# Exploring a nanobody's interface with a Eubacteriales methyltransferase

A glutamate projects from a helix of the target, a methyltransferase from Eubacteriales, and meets a serine, an arginine and a tyrosine of the starting nanobody. Beside it lie a hydrophobic patch and an exposed strand edge, which pairs with the binder's CDR3 loop. All structures and binding effects here are computed, and none has been tested experimentally.

Target sequence: MNKLTIEIYLPAVLQRFDVQVPADMKLSQITQLVSEALAQLSGSLYSADTFPILCDQKSGEILNINMTAWDLGLRNGSRLMLI

Starting binder: QVQLVESGGGLVQAGDSLRLSCAASGRTSGIRVMAWFRQAPGKEREFVAAISRSNDRTYYADSVRGRFTISKDNAKNTVNLRMNSLKSEDTAIYYCAALVAVPTRNPGRGRLTLYWGQGTQVTVSS

In silico complex, binder last:
């Protein structure tokens, strides 16, 4: 199983997280699990109860959640933002 | 590192119940979320259920909501999946997964890693 390490910026706490996920995992599943983990790590300053949005950090483009990390062209060092 | 070992798979008839278990070992203190995925032959791996380690929040795929129940025992680092009212379309290899916070040297930067088990086969016959 090929893995990717992506950087997720969480503006709610001004922190960055390196997240290792399988390349063949759908973005919707990545977003769900990561948002729950980051809610715990942020001391609940970020809430996983909201509709989490994962977008490209530079462009702000909201990523298609029905595509895998591979299909979206994500690679090691890709920079995303979780709102 | 975290290692995950699934158990409880097998051959059952439609309408039966089955309980899967997943034991985590290694550096388990950083586990934030435990989850179940499944993969049927010729299909992509799909999410089934997840449970938060810090609270009791659970998540389910629509296809299993109301039939499957995820639960945890944090003291034993285990997660369980009770599968009721099984259907032939539930036939798959079921994978345990853990999303783990891993220490870094950089205090302004966190790291999350997703670990997988080897899978356990569930076969539902009519």

Residues are numbered sequentially along each chain, not by an antibody scheme, making that glutamate target E36. Residues belong to the binder unless marked as the target's. Each mutant is built from and compared with the parent sequence, the best design so far.

## Mutant 1

Q: L114 in CDR3 rests on target P22 and M25 and shares a backbone hydrogen bond with target Q20. Can you tell me whether L114K damages the interface?

A: Yes, predicted binding suffers greatly, and no reliable binding pose emerges. Lysine's charge probably suits this nonpolar patch poorly.

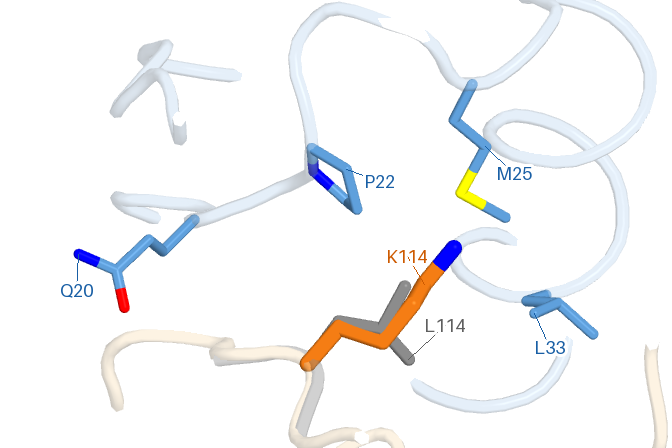
L114K overlaid on the parent's pose near target Q20, P22, M25 and L33, with the old side chain gray, the new orange and target residues blue. Only one of the repeated predictions is pictured each time, with dashes for its possible hydrogen bonds; the discussion ignores those that don't recur across predictions.

## Mutant 2

Q: R32 in CDR1 lies against target A37, Q40 and L41, while G110 in CDR3 pairs with the backbone of target R16 and D18. How do R32L and G110Y alter recognition?

A: Predicted recognition improves, and both substitutions enter the parent sequence. L32 keeps arginine's contacts, including a backbone hydrogen bond to target Q40, while Y110 pairs only with target D18. Some CDR3 packing disappears. Leucine may better suit the largely nonpolar surface, but neither substitution can be credited alone.

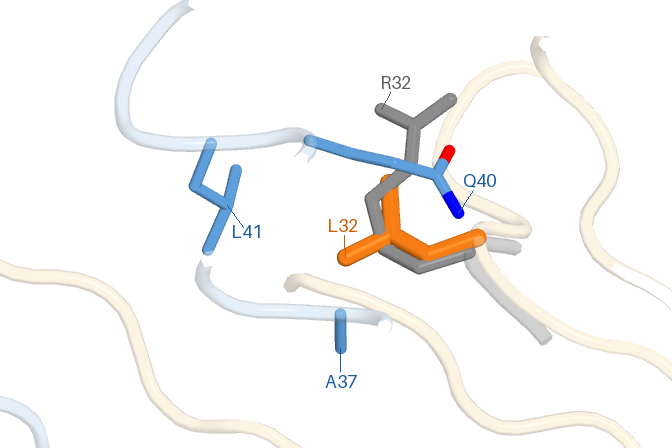
R32L beside target A37, Q40 and L41.

## Mutant 3

Q: S52 in CDR2 hydrogen-bonds to target E36 and Q40, and R109 in CDR3 forms salt bridges with target E7 and D18. Judge S52D with R109S: does binding drop?

A: Yes, predicted binding drops sharply, leaving no dependable pose. Adding a negative charge and removing a positive one probably clashes with these acidic surroundings.

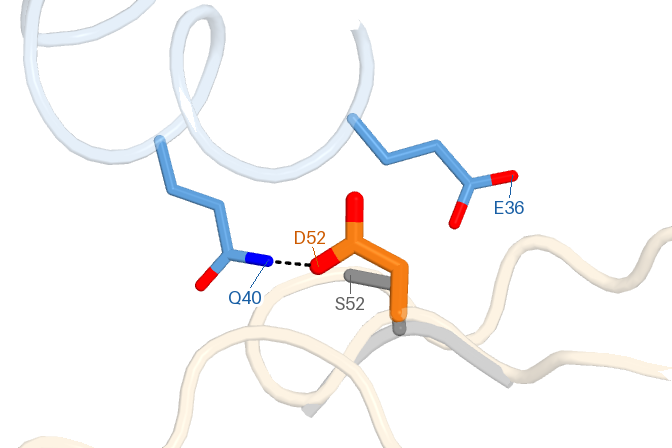
S52D beside target E36 and Q40.

## Mutant 4

Q: V100 in CDR3 makes no lasting contact with the target. Verdict on V100A?

A: Highly beneficial in the prediction, so it joins the parent sequence. A100 makes no lasting contact either, but framework residues F37, R45 and F47 gain contacts with target I30, M25 and Q29, respectively. The smaller side chain may act indirectly, letting the loop settle differently.

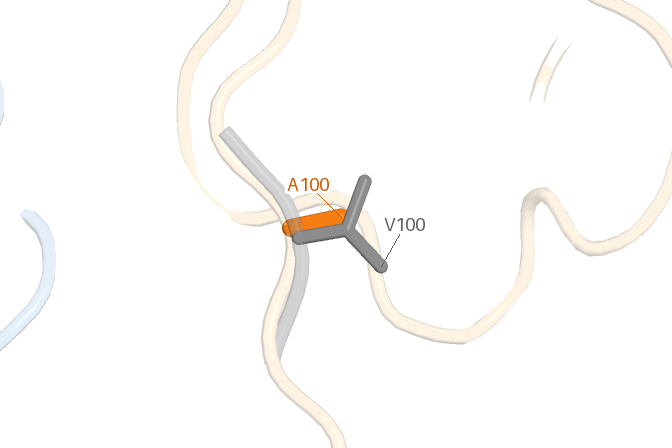
V100A, with no target residue near enough to show.

## Mutant 5

Q: In CDR3, R111 leans on target D18 and Q20, and T113 hydrogen-bonds to target Q20. Would the nanobody bind better or worse after R111K and T113D?

A: Much worse, the model predicts. Both new residues merely touch target Q20, and F37, L112 and W116 lose some packing. The missing hydrogen bond or aspartate's charge may contribute, though this pair cannot separate the causes.

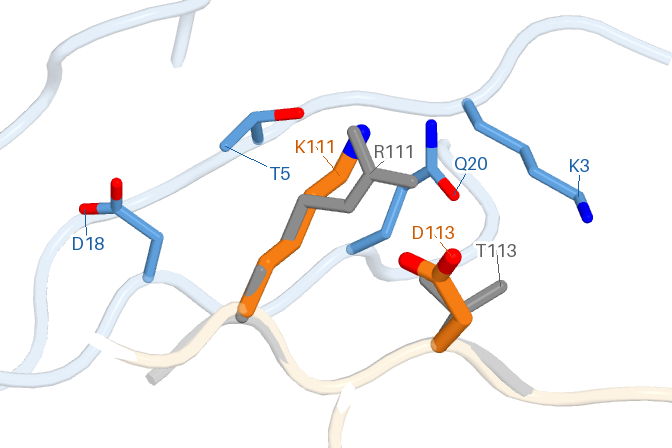
R111K and T113D near target K3, T5, D18 and Q20.

## Mutant 6

Q: R57 in CDR2 forms salt bridges with target E36 and D49, as R109 does with target E7 and D18. Do R57Y and R109W damage the interface?

A: Yes, binding is expected to suffer badly, and the binder cannot be placed with confidence. Neutral aromatic rings probably cannot replace the lost charge pairing, although either substitution could dominate.

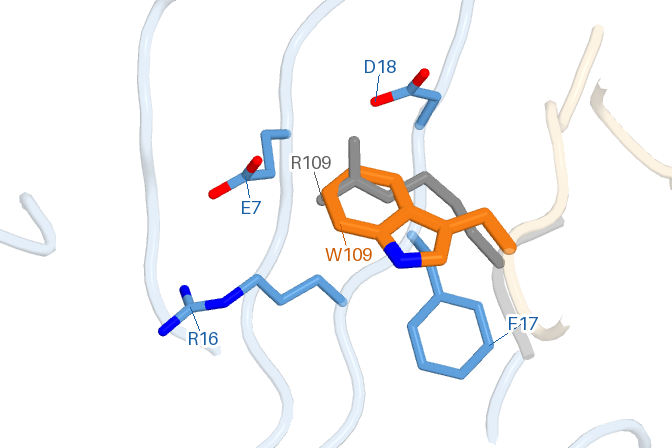
R109W near target E7, R16, F17 and D18.

## Mutant 7

Q: L112 in CDR3 nestles among target V19, A37, L38 and L41, its backbone paired with target D18 and Q20. How does L112F alter recognition?

A: Modelled recognition worsens greatly. F112 keeps those contacts and adds target F17 and V34, but the framework contacts gained with V100A vanish. The larger ring may fit only by shifting the rest of the binder.

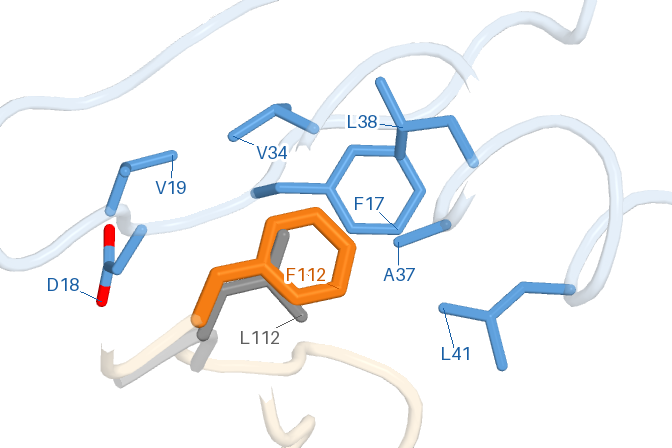
L112F among target F17, V19, V34, A37, L38 and L41.

## Mutant 8

Q: A50 in CDR2 touches target L33, while L114 now only grazes target K3, Q20, P22, I30 and L33. Judge A50P with L114F: does binding drop?

A: No, predicted binding holds steady, and the parent sequence stays. P50 still touches target L33, and F114 settles on target V21, P22, M25 and L33, while F37 and R45 lose contacts. Gains and losses may cancel.

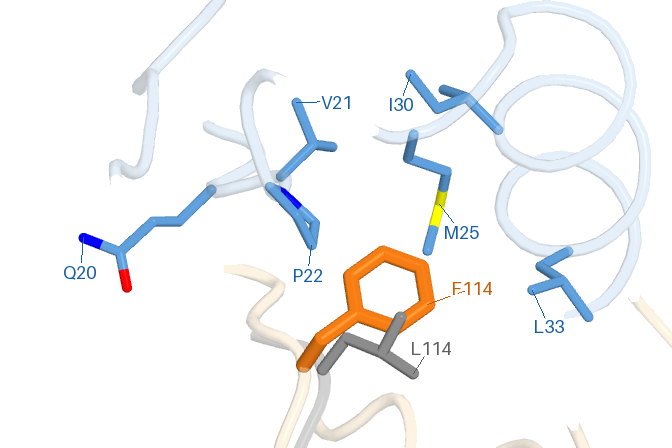
L114F near target V21, P22, M25 and L33.

## Mutant 9

Q: N55 in CDR2 only brushes target E36. Verdict on N55T?

A: Neutral in the prediction, and not retained. T55 is equally peripheral, and R111 slips off target Q20. Exchanging small polar residues at the rim probably matters little.

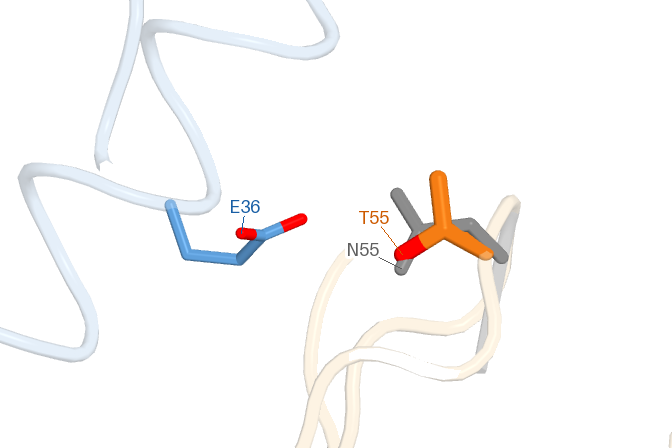
N55T beside target E36.

## Mutant 10

Q: T113 hydrogen-bonds to target Q20. Would binding be better or worse after T113I?

A: Worse, as modelled. I113 hardly reaches target Q20, and the framework contacts gained with V100A give way to others. Losing threonine's hydroxyl, and with it the hydrogen bond, is a plausible cause.

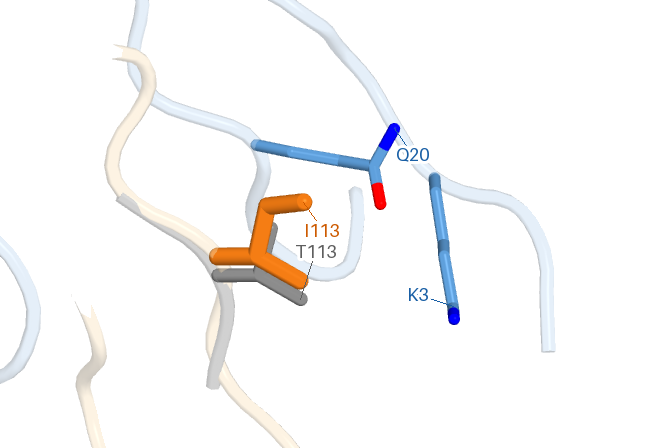
T113I near target K3 and Q20.

## Mutant 11

Q: L32 sits against target A37, Q40 and L41. Can you tell me whether L32F damages the interface?

A: Yes, predicted binding suffers severely. No trustworthy pose remains, so there are no contacts to explain why this hydrophobic exchange fares so poorly.

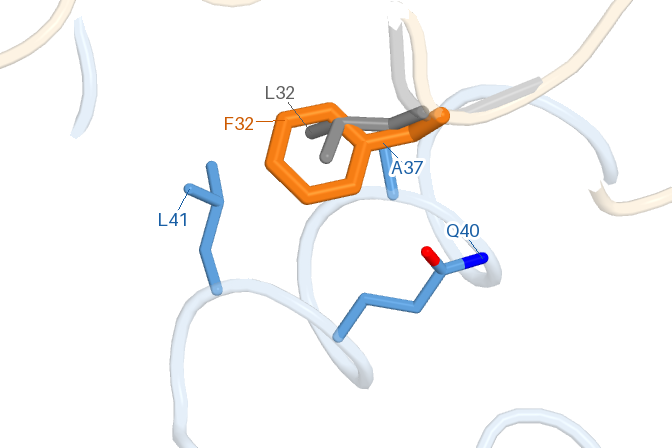
L32F beside target A37, Q40 and L41.

## Mutant 12

Q: L32 covers target A37, Q40 and L41, and N55 skims target E36. How do L32G and N55S alter recognition?

A: Computed recognition worsens drastically, with no settled pose. Glycine removes side-chain packing and loosens the backbone, making it the likelier cause given that position 55 tolerates threonine, but it is not tested alone.

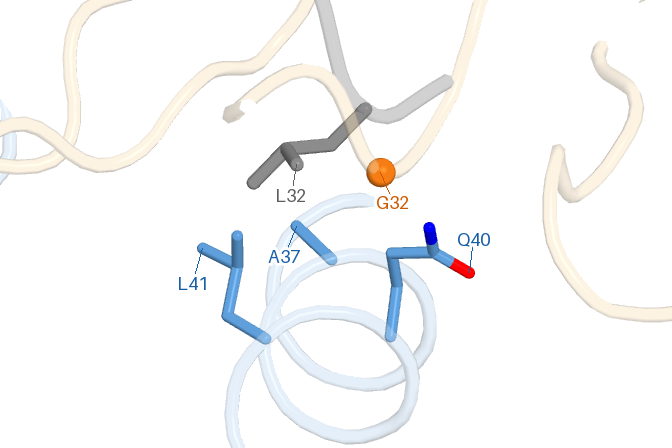
L32G beside target A37, Q40 and L41.

## Mutant 13

Q: L114 makes only glancing contact around target P22 and L33. Judge L114F alone: does binding drop?

A: No, predicted binding climbs, and L114F joins the parent sequence. The ring lies on target V21, P22, M25 and L33, probably covering this nonpolar patch better than leucine. S54 gains a hydrogen bond to target Q40, though F37 and R45 lose packing. The comparison suggests that A50P offsets this benefit in mutant 8.

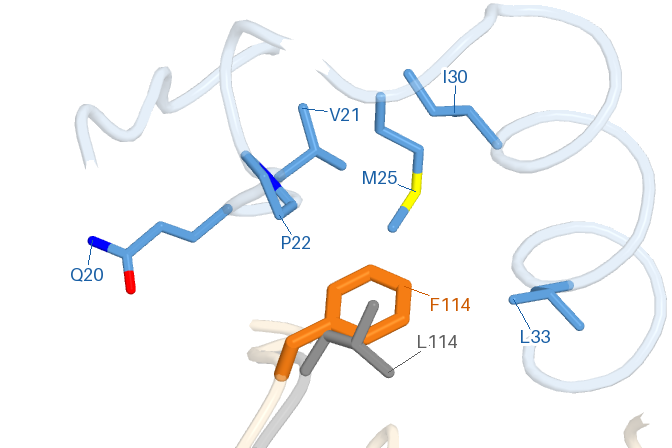
L114F among target V21, P22, M25, I30 and L33.

## Mutant 14

Q: L112 tucks against target V19, L38 and L41 while pairing with the target strand. Verdict on L112K?

A: Strongly detrimental in the prediction, with no credible pose. Burying a charge in this hydrophobic pocket is probably too costly.

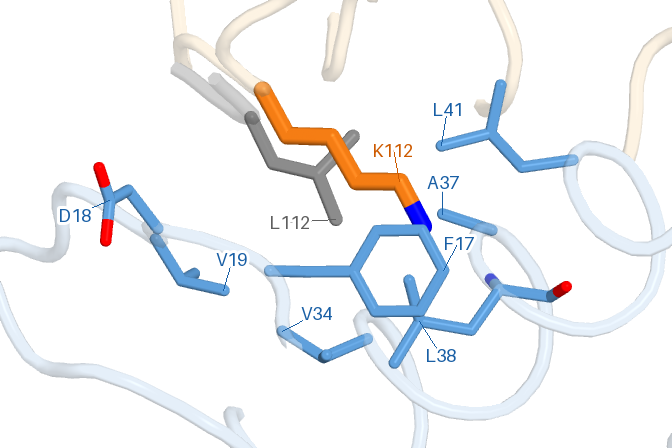
L112K overlaid on the parent's pose near target V19, A37, L38 and L41.

## Mutant 15

Q: S52 hydrogen-bonds to target E36 and Q40. Would binding be better or worse after S52G?

A: Neither: it is expected to be similar, and the parent sequence stays. G52 scarcely meets either residue, and R57 loses its salt bridge to target D49. The hydroxyl seems dispensable, perhaps because R57 and Y59 still engage target E36.

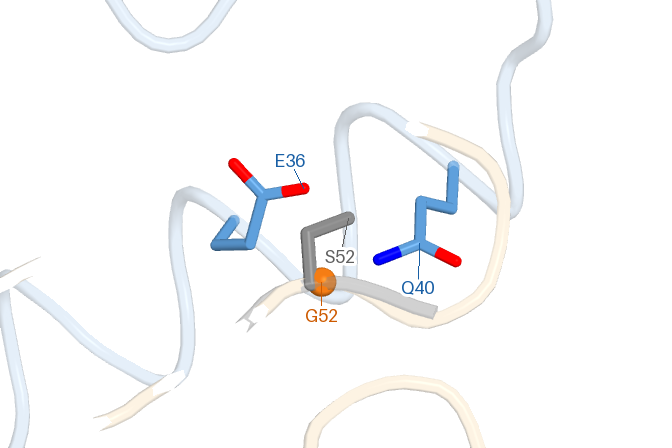
S52G beside target E36 and Q40.

## Mutant 16

Q: S52 bonds to target E36 and Q40, and R109 forms a salt bridge with target D18. Do S52D and R109N damage the interface?

A: Yes, predicted binding suffers. D52 touches target Q40 but brings its negative charge close to target E36, while N109 finds no stable partner. Repulsion and the lost salt bridge may both contribute.

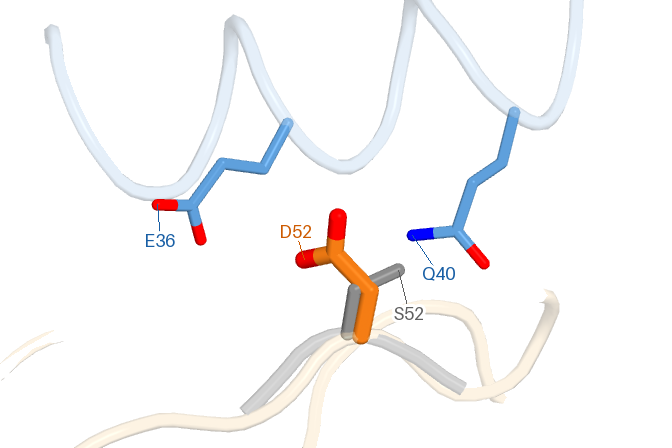
S52D near target E36 and Q40.

## Mutant 17

Q: R111 rests against target D18. How does R111K alter recognition?

A: Predicted recognition is essentially unchanged, and arginine stays. K111 touches target D18 and Q20, so either long, positive side chain seems to serve. This points toward T113D as the problem in mutant 5, although the parent sequence differs.

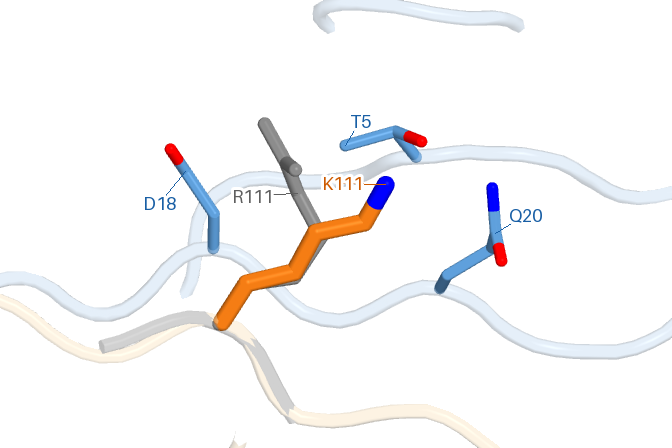
R111K near target T5, D18 and Q20.

## Mutant 18

Q: L32 contacts target A37, Q40 and L41, with a backbone hydrogen bond to that glutamine. Judge L32Y: does binding drop?

A: No, modelled binding holds steady, and leucine stays. Y32 preserves all these contacts, so ring size alone is unlikely to explain L32F. Tyrosine's hydroxyl or the presence of F114 might account for the difference.

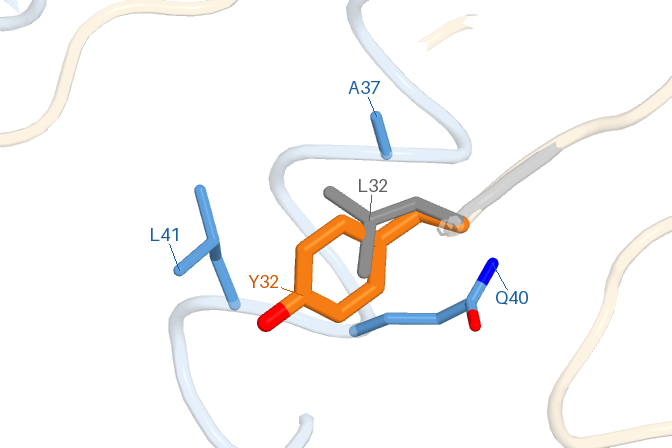
L32Y beside target A37, Q40 and L41.

## Mutant 19

Q: S52 fits against target E36 and hydrogen-bonds to it and to target Q40. Verdict on S52F?

A: Very detrimental, as computed. F52 touches target E36 without the hydrogen bonds, and V33 loses contact with target E36 and A37. Since glycine is tolerated, crowding is a likelier cause than the missing hydroxyl.

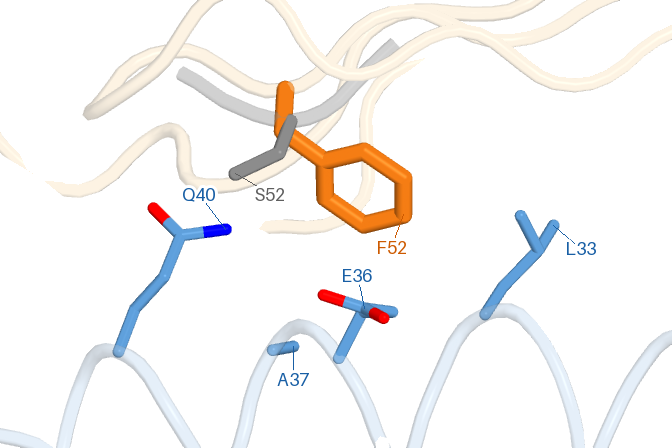
S52F near target L33, E36, A37 and Q40.

## What this target wants from a binder

The best design carries R32L, V100A, G110Y and L114F. Its interface is modelled with confidence, and it is predicted to bind far better than the starting nanobody.

Final binder: QVQLVESGGGLVQAGDSLRLSCAASGRTSGILVMAWFRQAPGKEREFVAAISRSNDRTYYADSVRGRFTISKDNAKNTVNLRMNSLKSEDTAIYYCAALAAVPTRNPGRYRLTFYWGQGTQVTVSS

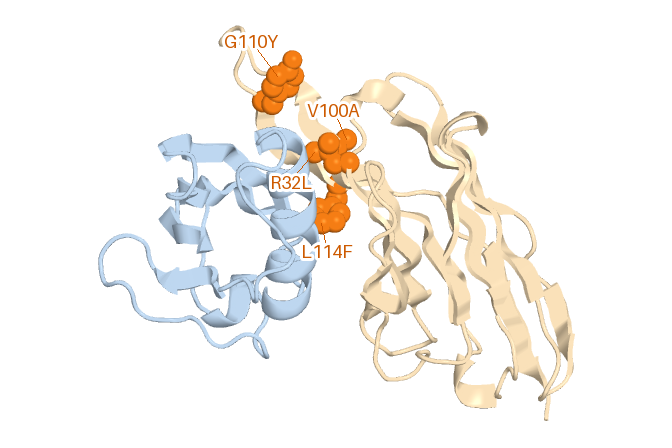
The final complex, with the target pale blue, the binder pale orange and side chains that differ from the start as orange spheres.

The predictions favor a hydrophobic center with well-matched shapes. Leucine at 112 fits the pocket of target V19, L38 and L41 while its backbone pairs with the strand edge, and phenylalanine at 114 covers the patch around target P22 and M25. Leucine or tyrosine at 32 suits the helix near target L41. F37, L99 and W116 add packing, though they are never varied. Alanine is favored over valine at 100, apparently indirectly.

Around this center, the predictions favor polar partners: threonine at 113 for target Q20, and a small, uncharged residue at 52 beside target E36. Arginines at 57 and 109 face target acids and seem worth keeping, although they are only replaced in double mutants. Positions 55 and 111 tolerate conservative substitutions.

The models argue against lysine at 112 or 114, phenylalanine at 32, 52 or 112, and isoleucine at 113. With less certainty, because the evidence comes from paired substitutions, they also disfavor aspartate at 52 or 113, glycine at 32 and proline at 50.